The target is acylphosphatase from Lentisphaerota bacterium.

Target sequence: MSPKNNVRREVYFSGQVQGVGFRYTVMRLAANREVTGFVRNLPDGRVQMIAEGASGEIDRLLDGIRDAMGGYVQDEETTEASATGEFLTFGVR

Starting nanobody, numbered sequentially along the chain: DVQLQESGGGLVQAGGSLRLSCAASGSVSRFKNMGWWRQAPGKEREFVARIWKSGSITLADSVKGRFTISIDSAENTLALQMNRLKPEDTAVYYCFAVGPGVYWGQGTQVTVSS

Backbone model:
Amino acid sequence: MSPKNNVRREVYFSGQVQGVGFRYTVMRLAANREVTGFVRNLPDGRVQMIAEGASGEIDRLLDGIRDAMGGYVQDEETTEASATGEFLTFGVR
Amino acid sequence: DVQLQESGGGLVQAGGSLRLSCAASGSVSRFKNMGWWRQAPGKEREFVARIWKSGSITLADSVKGRFTISIDSAENTLALQMNRLKPEDTAVYYCFAVGPGVYWGQGTQVTVSS
Repeated sequence: MSPKNNVRREVYFSGQVQGVGFRYTVMRLAANREVTGFVRNLPDGRVQMIAEGASGEIDRLLDGIRDAMGGYVQDEETTEASATGEFLTFGVR
Repeated sequence: DVQLQESGGGLVQAGGSLRLSCAASGSVSRFKNMGWWRQAPGKEREFVARIWKSGSITLADSVKGRFTISIDSAENTLALQMNRLKPEDTAVYYCFAVGPGVYWGQGTQVTVSS
């Protein structure tokens, strides 16, 4: 059995995503997943998430975010790259 | 307090193998993940490998196919099997563990001669 590829996803959430507990919700959900990275508010009103892990773990994290906070989210933009391994934990910035 | 102690480093010819061990104080079952980073002289630390509590494994691209990571729960140790070593693998190898906090070992030197 080959090791799973570790990927990096950079996800930008638009909508009413700041000031509504969005980052805390993301961190709580990520704590239950095998992912590393961070979530932060951007000056333009978006929320940025960088997540590294197996693609399926990141998919499940995103599903959880949509379930919990989808009513606040107008749009998601995603870029995928190879994981760097630079994050030891998942945190709020 | 969590203590991590690496062992198994040393000098080896290119193409050879080494097995590093990391002994943890207390049960490794408390950690979310464990792994290895390395630091070559004059370079920043570099991710090598991580094993999650589930057994899922992540390897750096530079070591895929050559290195294997595992946990022996009975011995409370993390291992890194390093095969087909290259001079570029020369570094101090640090064990890490993530749980209530982030913990690091003191490091073990691996030197690969050409």

All structures and changes in binding described here are computed by a model that assesses predicted interfaces, and none is measured.

## Mutant 1

The swaps are Ser29→Leu + Ile57→Thr. Binder Ser29, in CDR1, has no steady target contact, while Ile57, in CDR2, only grazes target Pro3 and Lys4.

The calculation sees little difference, and the starting design remains the current lead. Neither new residue holds a contact, which suggests that both positions lie outside the core of the interface.

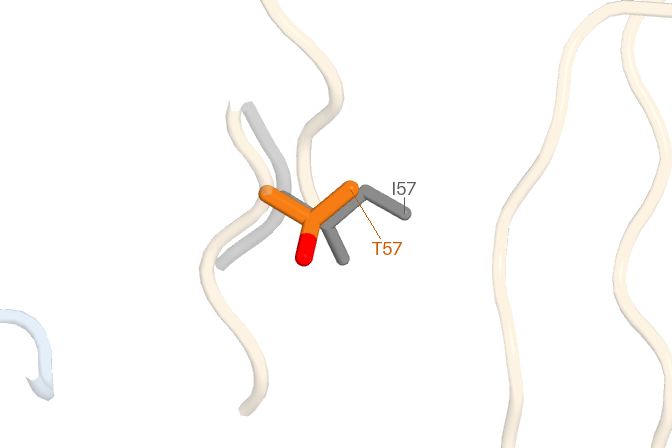
Ile57→Thr is shown with the old side chain in gray and the new one in orange, with no target residue (blue in these close-ups) near enough to draw. Throughout, dashed lines are the polar contacts of just the one model drawn; the text goes by what most predictions agree on, which may be fewer bonds.

## Mutant 2

This mutant combines Ser54→Gly + Phe96→Tyr. Binder Ser54, in CDR2, hydrogen-bonds to target Glu34 through both backbone and side chain. Phe96, in CDR3, rests against target Leu88.

The pair is disfavored by the calculation and is dropped. No reliable binding pose emerges. Glycine removes a hydroxyl that suits an acidic partner, and tyrosine adds one near a hydrophobic leucine. Either could be responsible, and this mutant cannot separate them.

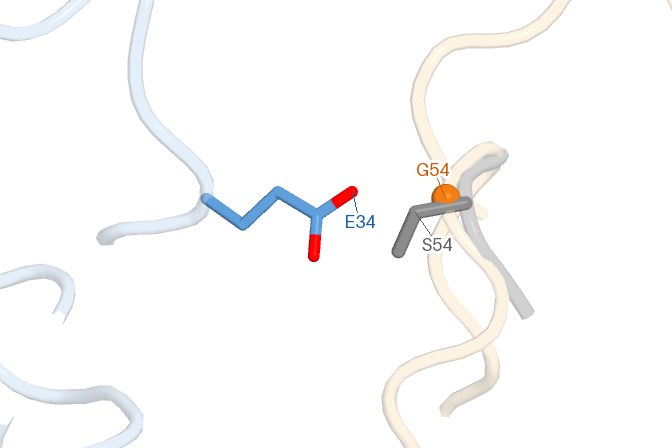
Ser54→Gly is shown beside target Glu34.

## Mutant 3

Phe96→Gln changes only the CDR3 residue whose ring lies against target Leu88.

It comes out far behind in the prediction, so Phe96 stays. The model cannot place this binder with confidence, leaving no new contacts to inspect. A long, flexible side chain with a polar tip may be hard to accommodate here, though that is only an inference.

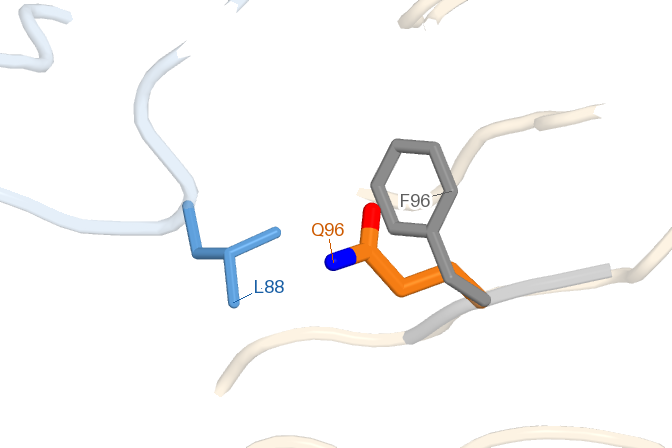
Phe96→Gln is shown beside target Leu88.

## Mutant 4

Trp52→Thr replaces a CDR2 tryptophan that lies across target Glu34, Val35 and Thr36, where a loop runs into a strand.

The calculation strongly disfavors the swap, and the current lead is unchanged. No trustworthy pose is found. The broad, flat indole covers three target residues at once, and a small branched threonine probably cannot replace that surface.

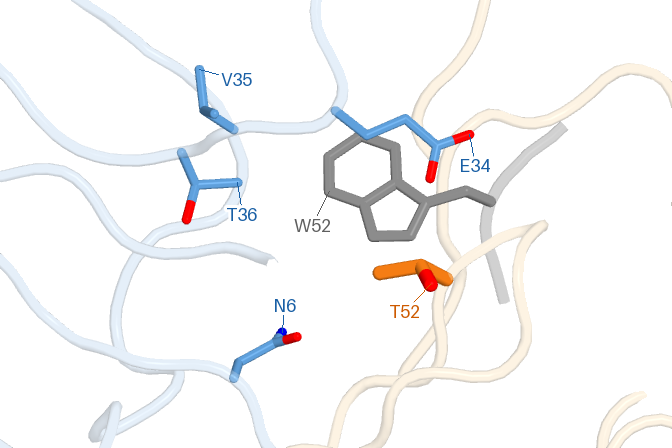
Trp52→Thr is shown with target Asn6, Glu34, Val35 and Thr36.

## Mutant 5

The swaps are Asn33→His + Pro100→Ser. Binder Asn33, in CDR1, makes only glancing contact with target Leu88, and Pro100, in CDR3, has no consistent partner.

This mutant comes out ahead in the prediction and becomes the current lead, carrying both swaps forward. His33 hydrogen-bonds to the backbone of target Leu88 and also packs against that residue, while Ser100 stays clear of the target. An imidazole offers both a polar nitrogen and a flat face, making His33 the likelier contributor. Still, neither swap is tested alone, and losing a proline could also alter CDR3.

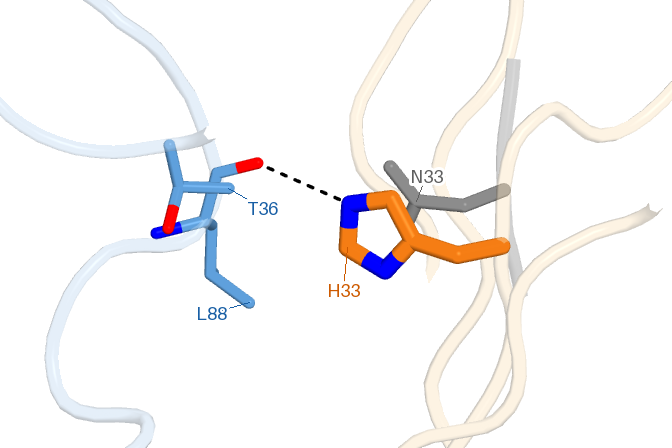
Asn33→His is shown with target Thr36 and Leu88.

## Mutant 6

Ser56→Met alters a CDR2 serine that hydrogen-bonds to target Asn6 in the current lead.

The prediction is about level, and the swap is not kept. Met56 reaches target Glu34 and Ala54, but the serine's hydrogen bond is gone. Binder Thr58 also loses its bond to target Asn6, and binder Ile57 leaves target Pro3. The new packing may roughly offset these losses.

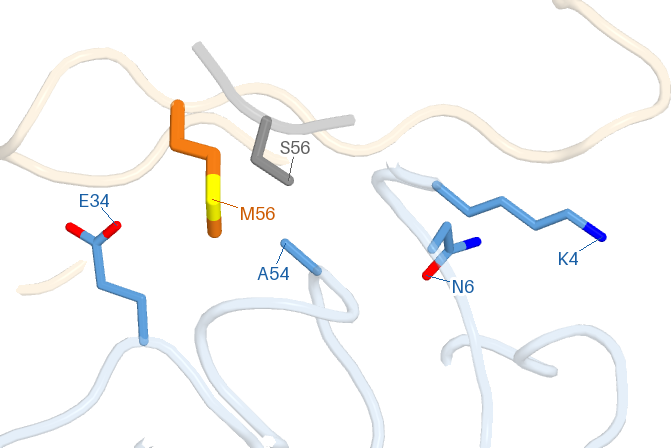
Ser56→Met is shown with target Lys4, Asn6, Glu34 and Ala54.

## Mutant 7

Ile57→Thr now appears alone. In the current lead, this CDR2 isoleucine leans on target Pro3, near the amino terminus.

The calculation has no clear preference, so Ile57 stays. Thr57 only brushes target Lys4 and Asn6. The contact with Pro3 seems to contribute little, as might be expected at a chain end.

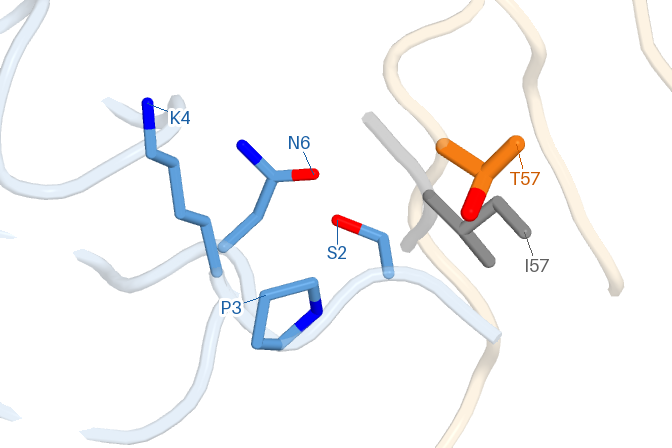
Ile57→Thr is shown with target Ser2, Pro3, Lys4 and Asn6.

## Mutant 8

Leu59→Tyr changes a CDR2 residue with no lasting target contact.

The mutant ties with the current lead in the prediction and is set aside. Tyr59 finds no partner either, so its larger ring apparently adds nothing to the interface.

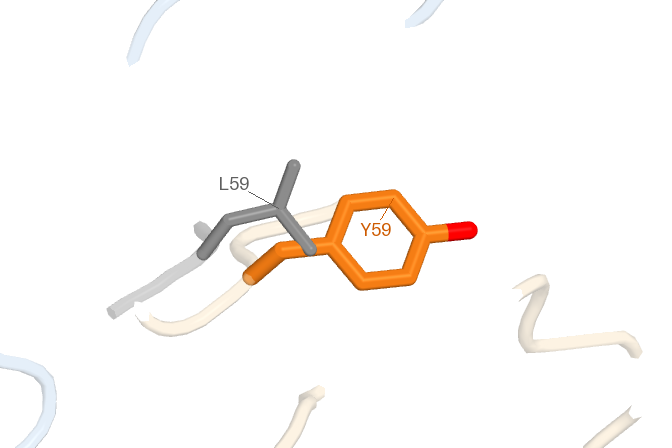
Leu59→Tyr is shown, with no target residue near enough to draw.

## Mutant 9

Leu59→Ser puts a small polar residue in place of the same non-contacting binder leucine.

The computed result hardly moves, and Leu59 is retained. Ser59 does not engage the target, and binder Ile57 slips off target Pro3 at no evident cost. With aromatic, aliphatic and small polar residues faring alike, position 59 looks permissive.

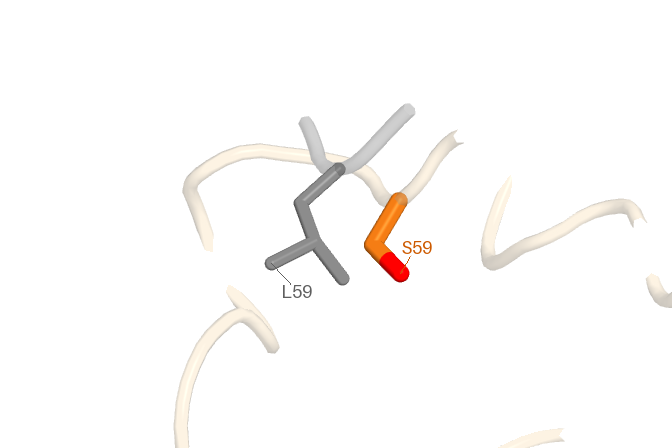
Leu59→Ser is shown, with no target residue close enough to appear.

## Mutant 10

Arg50→Val replaces a CDR2 arginine that hydrogen-bonds to the backbone of target Gly85 and Phe87.

The swap is disfavored by the calculation, and Arg50 stays. Val50 has no steady contact with the target. Binder Trp37 gains packing against target Leu88, but binder His33 loses it, and Ile57 parts from target Pro3. Arginine probably suits this loop because its long side chain delivers several donors to backbone carbonyls, whereas valine has neither the reach nor the donors.

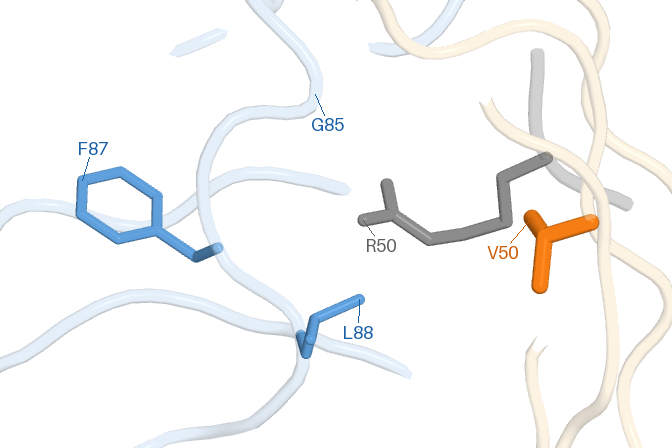
Arg50→Val is shown with target Gly85, Phe87 and Leu88.

## Mutant 11

Arg30→Ser removes a positive charge from CDR1, at a position with no regular target contact.

It comes out neither ahead nor behind in the prediction and is not adopted. Ser30 is likewise unengaged. Comparison with binder Arg50 suggests that an arginine matters here when it has specific partners within reach.

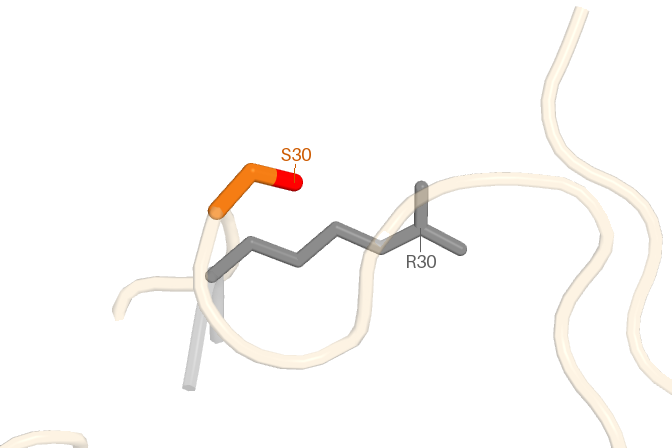
Arg30→Ser is shown, with no target residue within drawing distance.

## Mutant 12

Phe96→Arg exchanges the CDR3 ring beside target Leu88 for a long, charged side chain.

The mutant falls far behind in the prediction, leaving the current lead in place. The model gives no dependable pose. A guanidinium group near leucine might be shielded from water without a compensating partner, and like glutamine, arginine may be too extended for this spot.

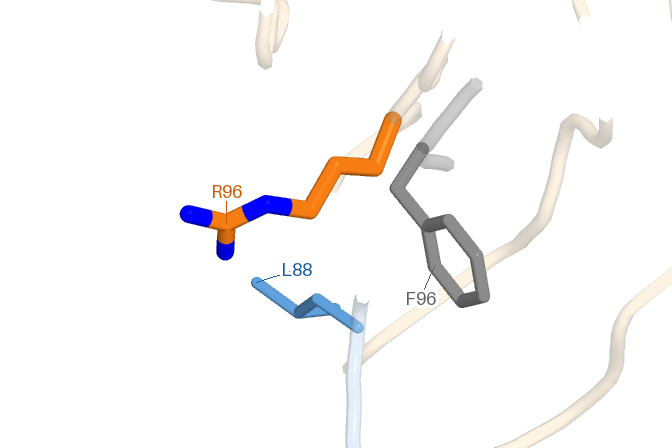
Phe96→Arg is shown beside target Leu88.

## Mutant 13

Thr58→Leu changes a CDR2 threonine that both hydrogen-bonds to target Asn6 and packs against it.

The calculation strongly favors this mutant, which becomes the current lead. Leu58 gives up the hydrogen bond, keeps the packing on Asn6 and extends to target Ala83, while binder Ile57 loses touch with target Pro3. A larger nonpolar side chain bridging two separate stretches of the target appears to be worth more than the threonine's polar bond.

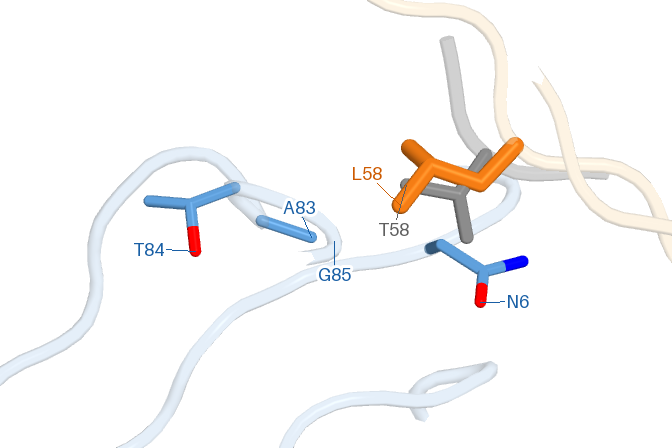
Thr58→Leu is shown with target Asn6, Ala83, Thr84 and Gly85.

## Mutant 14

Leu58→Ser shortens the binder side chain that now spans target Asn6 and Ala83.

Serine comes out far behind in the prediction, and Leu58 is kept. Ser58 still sits against Asn6 but no longer reaches Ala83. This supports the inference that the position needs enough nonpolar bulk to cover both.

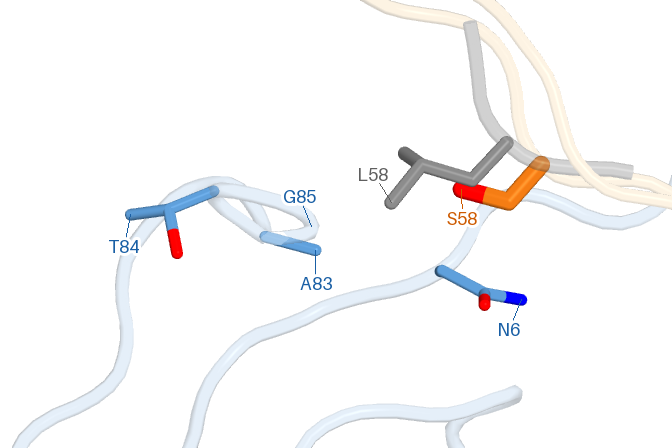
Leu58→Ser is shown with target Asn6, Ala83, Thr84 and Gly85.

## Mutant 15

Trp52→Ile substitutes an aliphatic residue for the CDR2 indole covering target Glu34, Val35 and Thr36.

The swap is heavily disfavored by the calculation, so Trp52 remains. As with threonine, the binder's placement is uncertain. Hydrophobicity alone seems insufficient, and the size and flatness of tryptophan are probably what this patch needs.

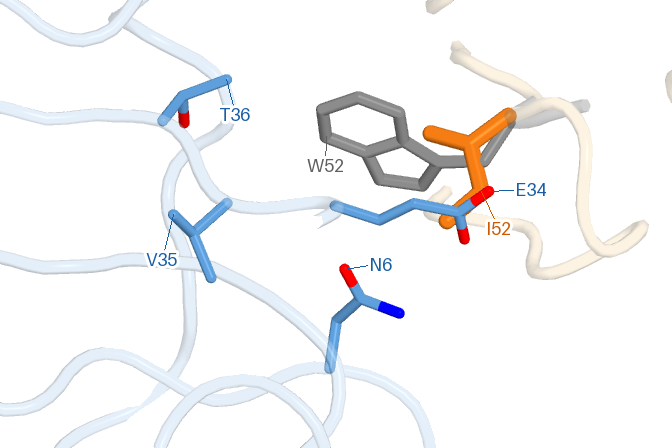
Trp52→Ile is shown with target Asn6, Glu34, Val35 and Thr36, with the mutant laid onto the earlier design's pose.

## Mutant 16

Phe96→Asn puts a short amide where the CDR3 phenylalanine contacts target Leu88.

It comes out ahead in the prediction and is carried forward as the current lead. Asn96 itself scarcely meets Leu88, but binder Trp37 now packs against that leucine. Binder Arg50 also gains packing and a backbone hydrogen bond with target Gly85. A compact residue may let this target loop settle against neighboring binder side chains. That would fit the poor showing of the longer glutamine and arginine, although both were tested on earlier leads.

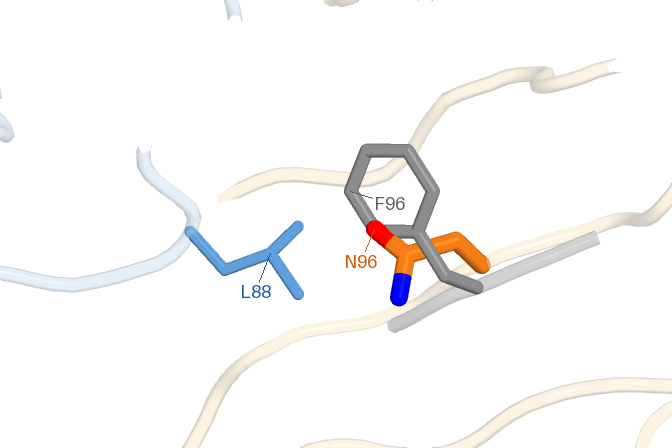
Phe96→Asn is shown beside target Leu88.

## Mutant 17

Asn96→Lys lengthens and charges the CDR3 residue that only skims target Leu88.

The calculation disfavors it by a wide margin, and Asn96 stays. Lys96 does pack against Leu88, but binder His33 stops doing so, and binder Lys32 loses its hydrogen bonds to the backbone of target Ala31 and Arg33. The long, charged chain seems to gain its own contact at the expense of those made by CDR1.

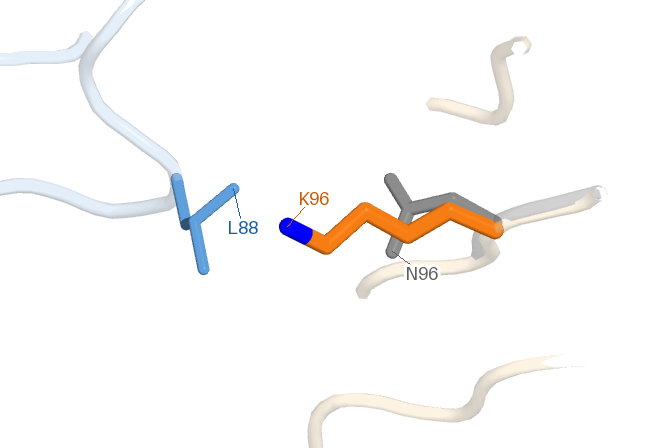
Asn96→Lys is shown beside target Leu88.

## Mutant 18

Leu58→Phe enlarges the CDR2 residue lying against target Asn6 and Ala83.

The two are about even in the prediction, so Leu58 is retained. Phe58 keeps both contacts and adds target Thr84 and Gly85. New hydrogen bonds join binder Ser56 to target Glu34 and binder Lys64 to target Asn5. However, binder Arg50 loses its packing on Gly85, Trp52 its bond to Asn6, and Ser54 its backbone bond to Glu34. The ring appears to fit, with gains and losses roughly canceling.

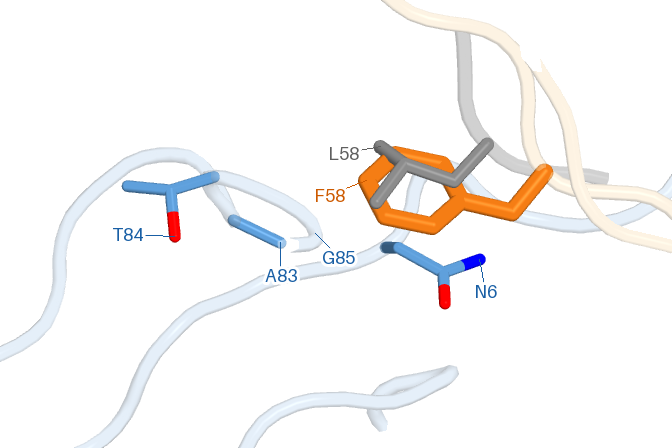
Leu58→Phe is shown with target Asn6, Ala83, Thr84 and Gly85.

## The final design

The best design overall is mutant 16, which carries Asn33→His + Thr58→Leu + Phe96→Asn + Pro100→Ser. It comes out far ahead of the starting nanobody in the prediction, and its interface is modelled with confidence.

Final sequence: DVQLQESGGGLVQAGGSLRLSCAASGSVSRFKHMGWWRQAPGKEREFVARIWKSGSILLADSVKGRFTISIDSAENTLALQMNRLKPEDTAVYYCNAVGSGVYWGQGTQVTVSS

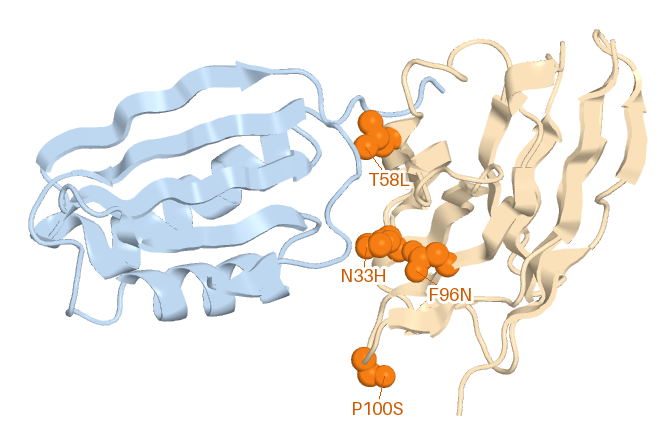
The final complex is shown with the target in pale blue, the binder in pale orange and the side chains that differ from the start as orange spheres.

## What this target wants

The predictions favor a binder that engages both the target's Ala31 to Thr36 stretch and its Ala83 to Leu88 loop, often through backbone atoms. On the first, binder Trp52 supplies a broad aromatic face. Binder Lys32, never varied, bonds to the backbone of target Ala31 and Arg33, and binder Ser54, never varied alone, bonds to target Glu34.

On the second, the predictions favor a long hydrogen-bond donor at binder position 50, as arginine provides, and a sizable nonpolar residue at 58, leucine or phenylalanine, linking target Asn6 to Ala83. Compact asparagine does best among the residues tried at 96, with binder His33, Trp37 and Val98 surrounding target Leu88 and binder Phe47 resting on target Gly85. His33 looks useful, though it arrived together with Ser100.

The swaps to avoid, by these predictions, are small or branched replacements for Trp52, valine at 50, a return to serine or threonine at 58, and long polar or charged residues at 96. The changes tried at binder positions 29, 30, 56, 57 and 59 make little computed difference.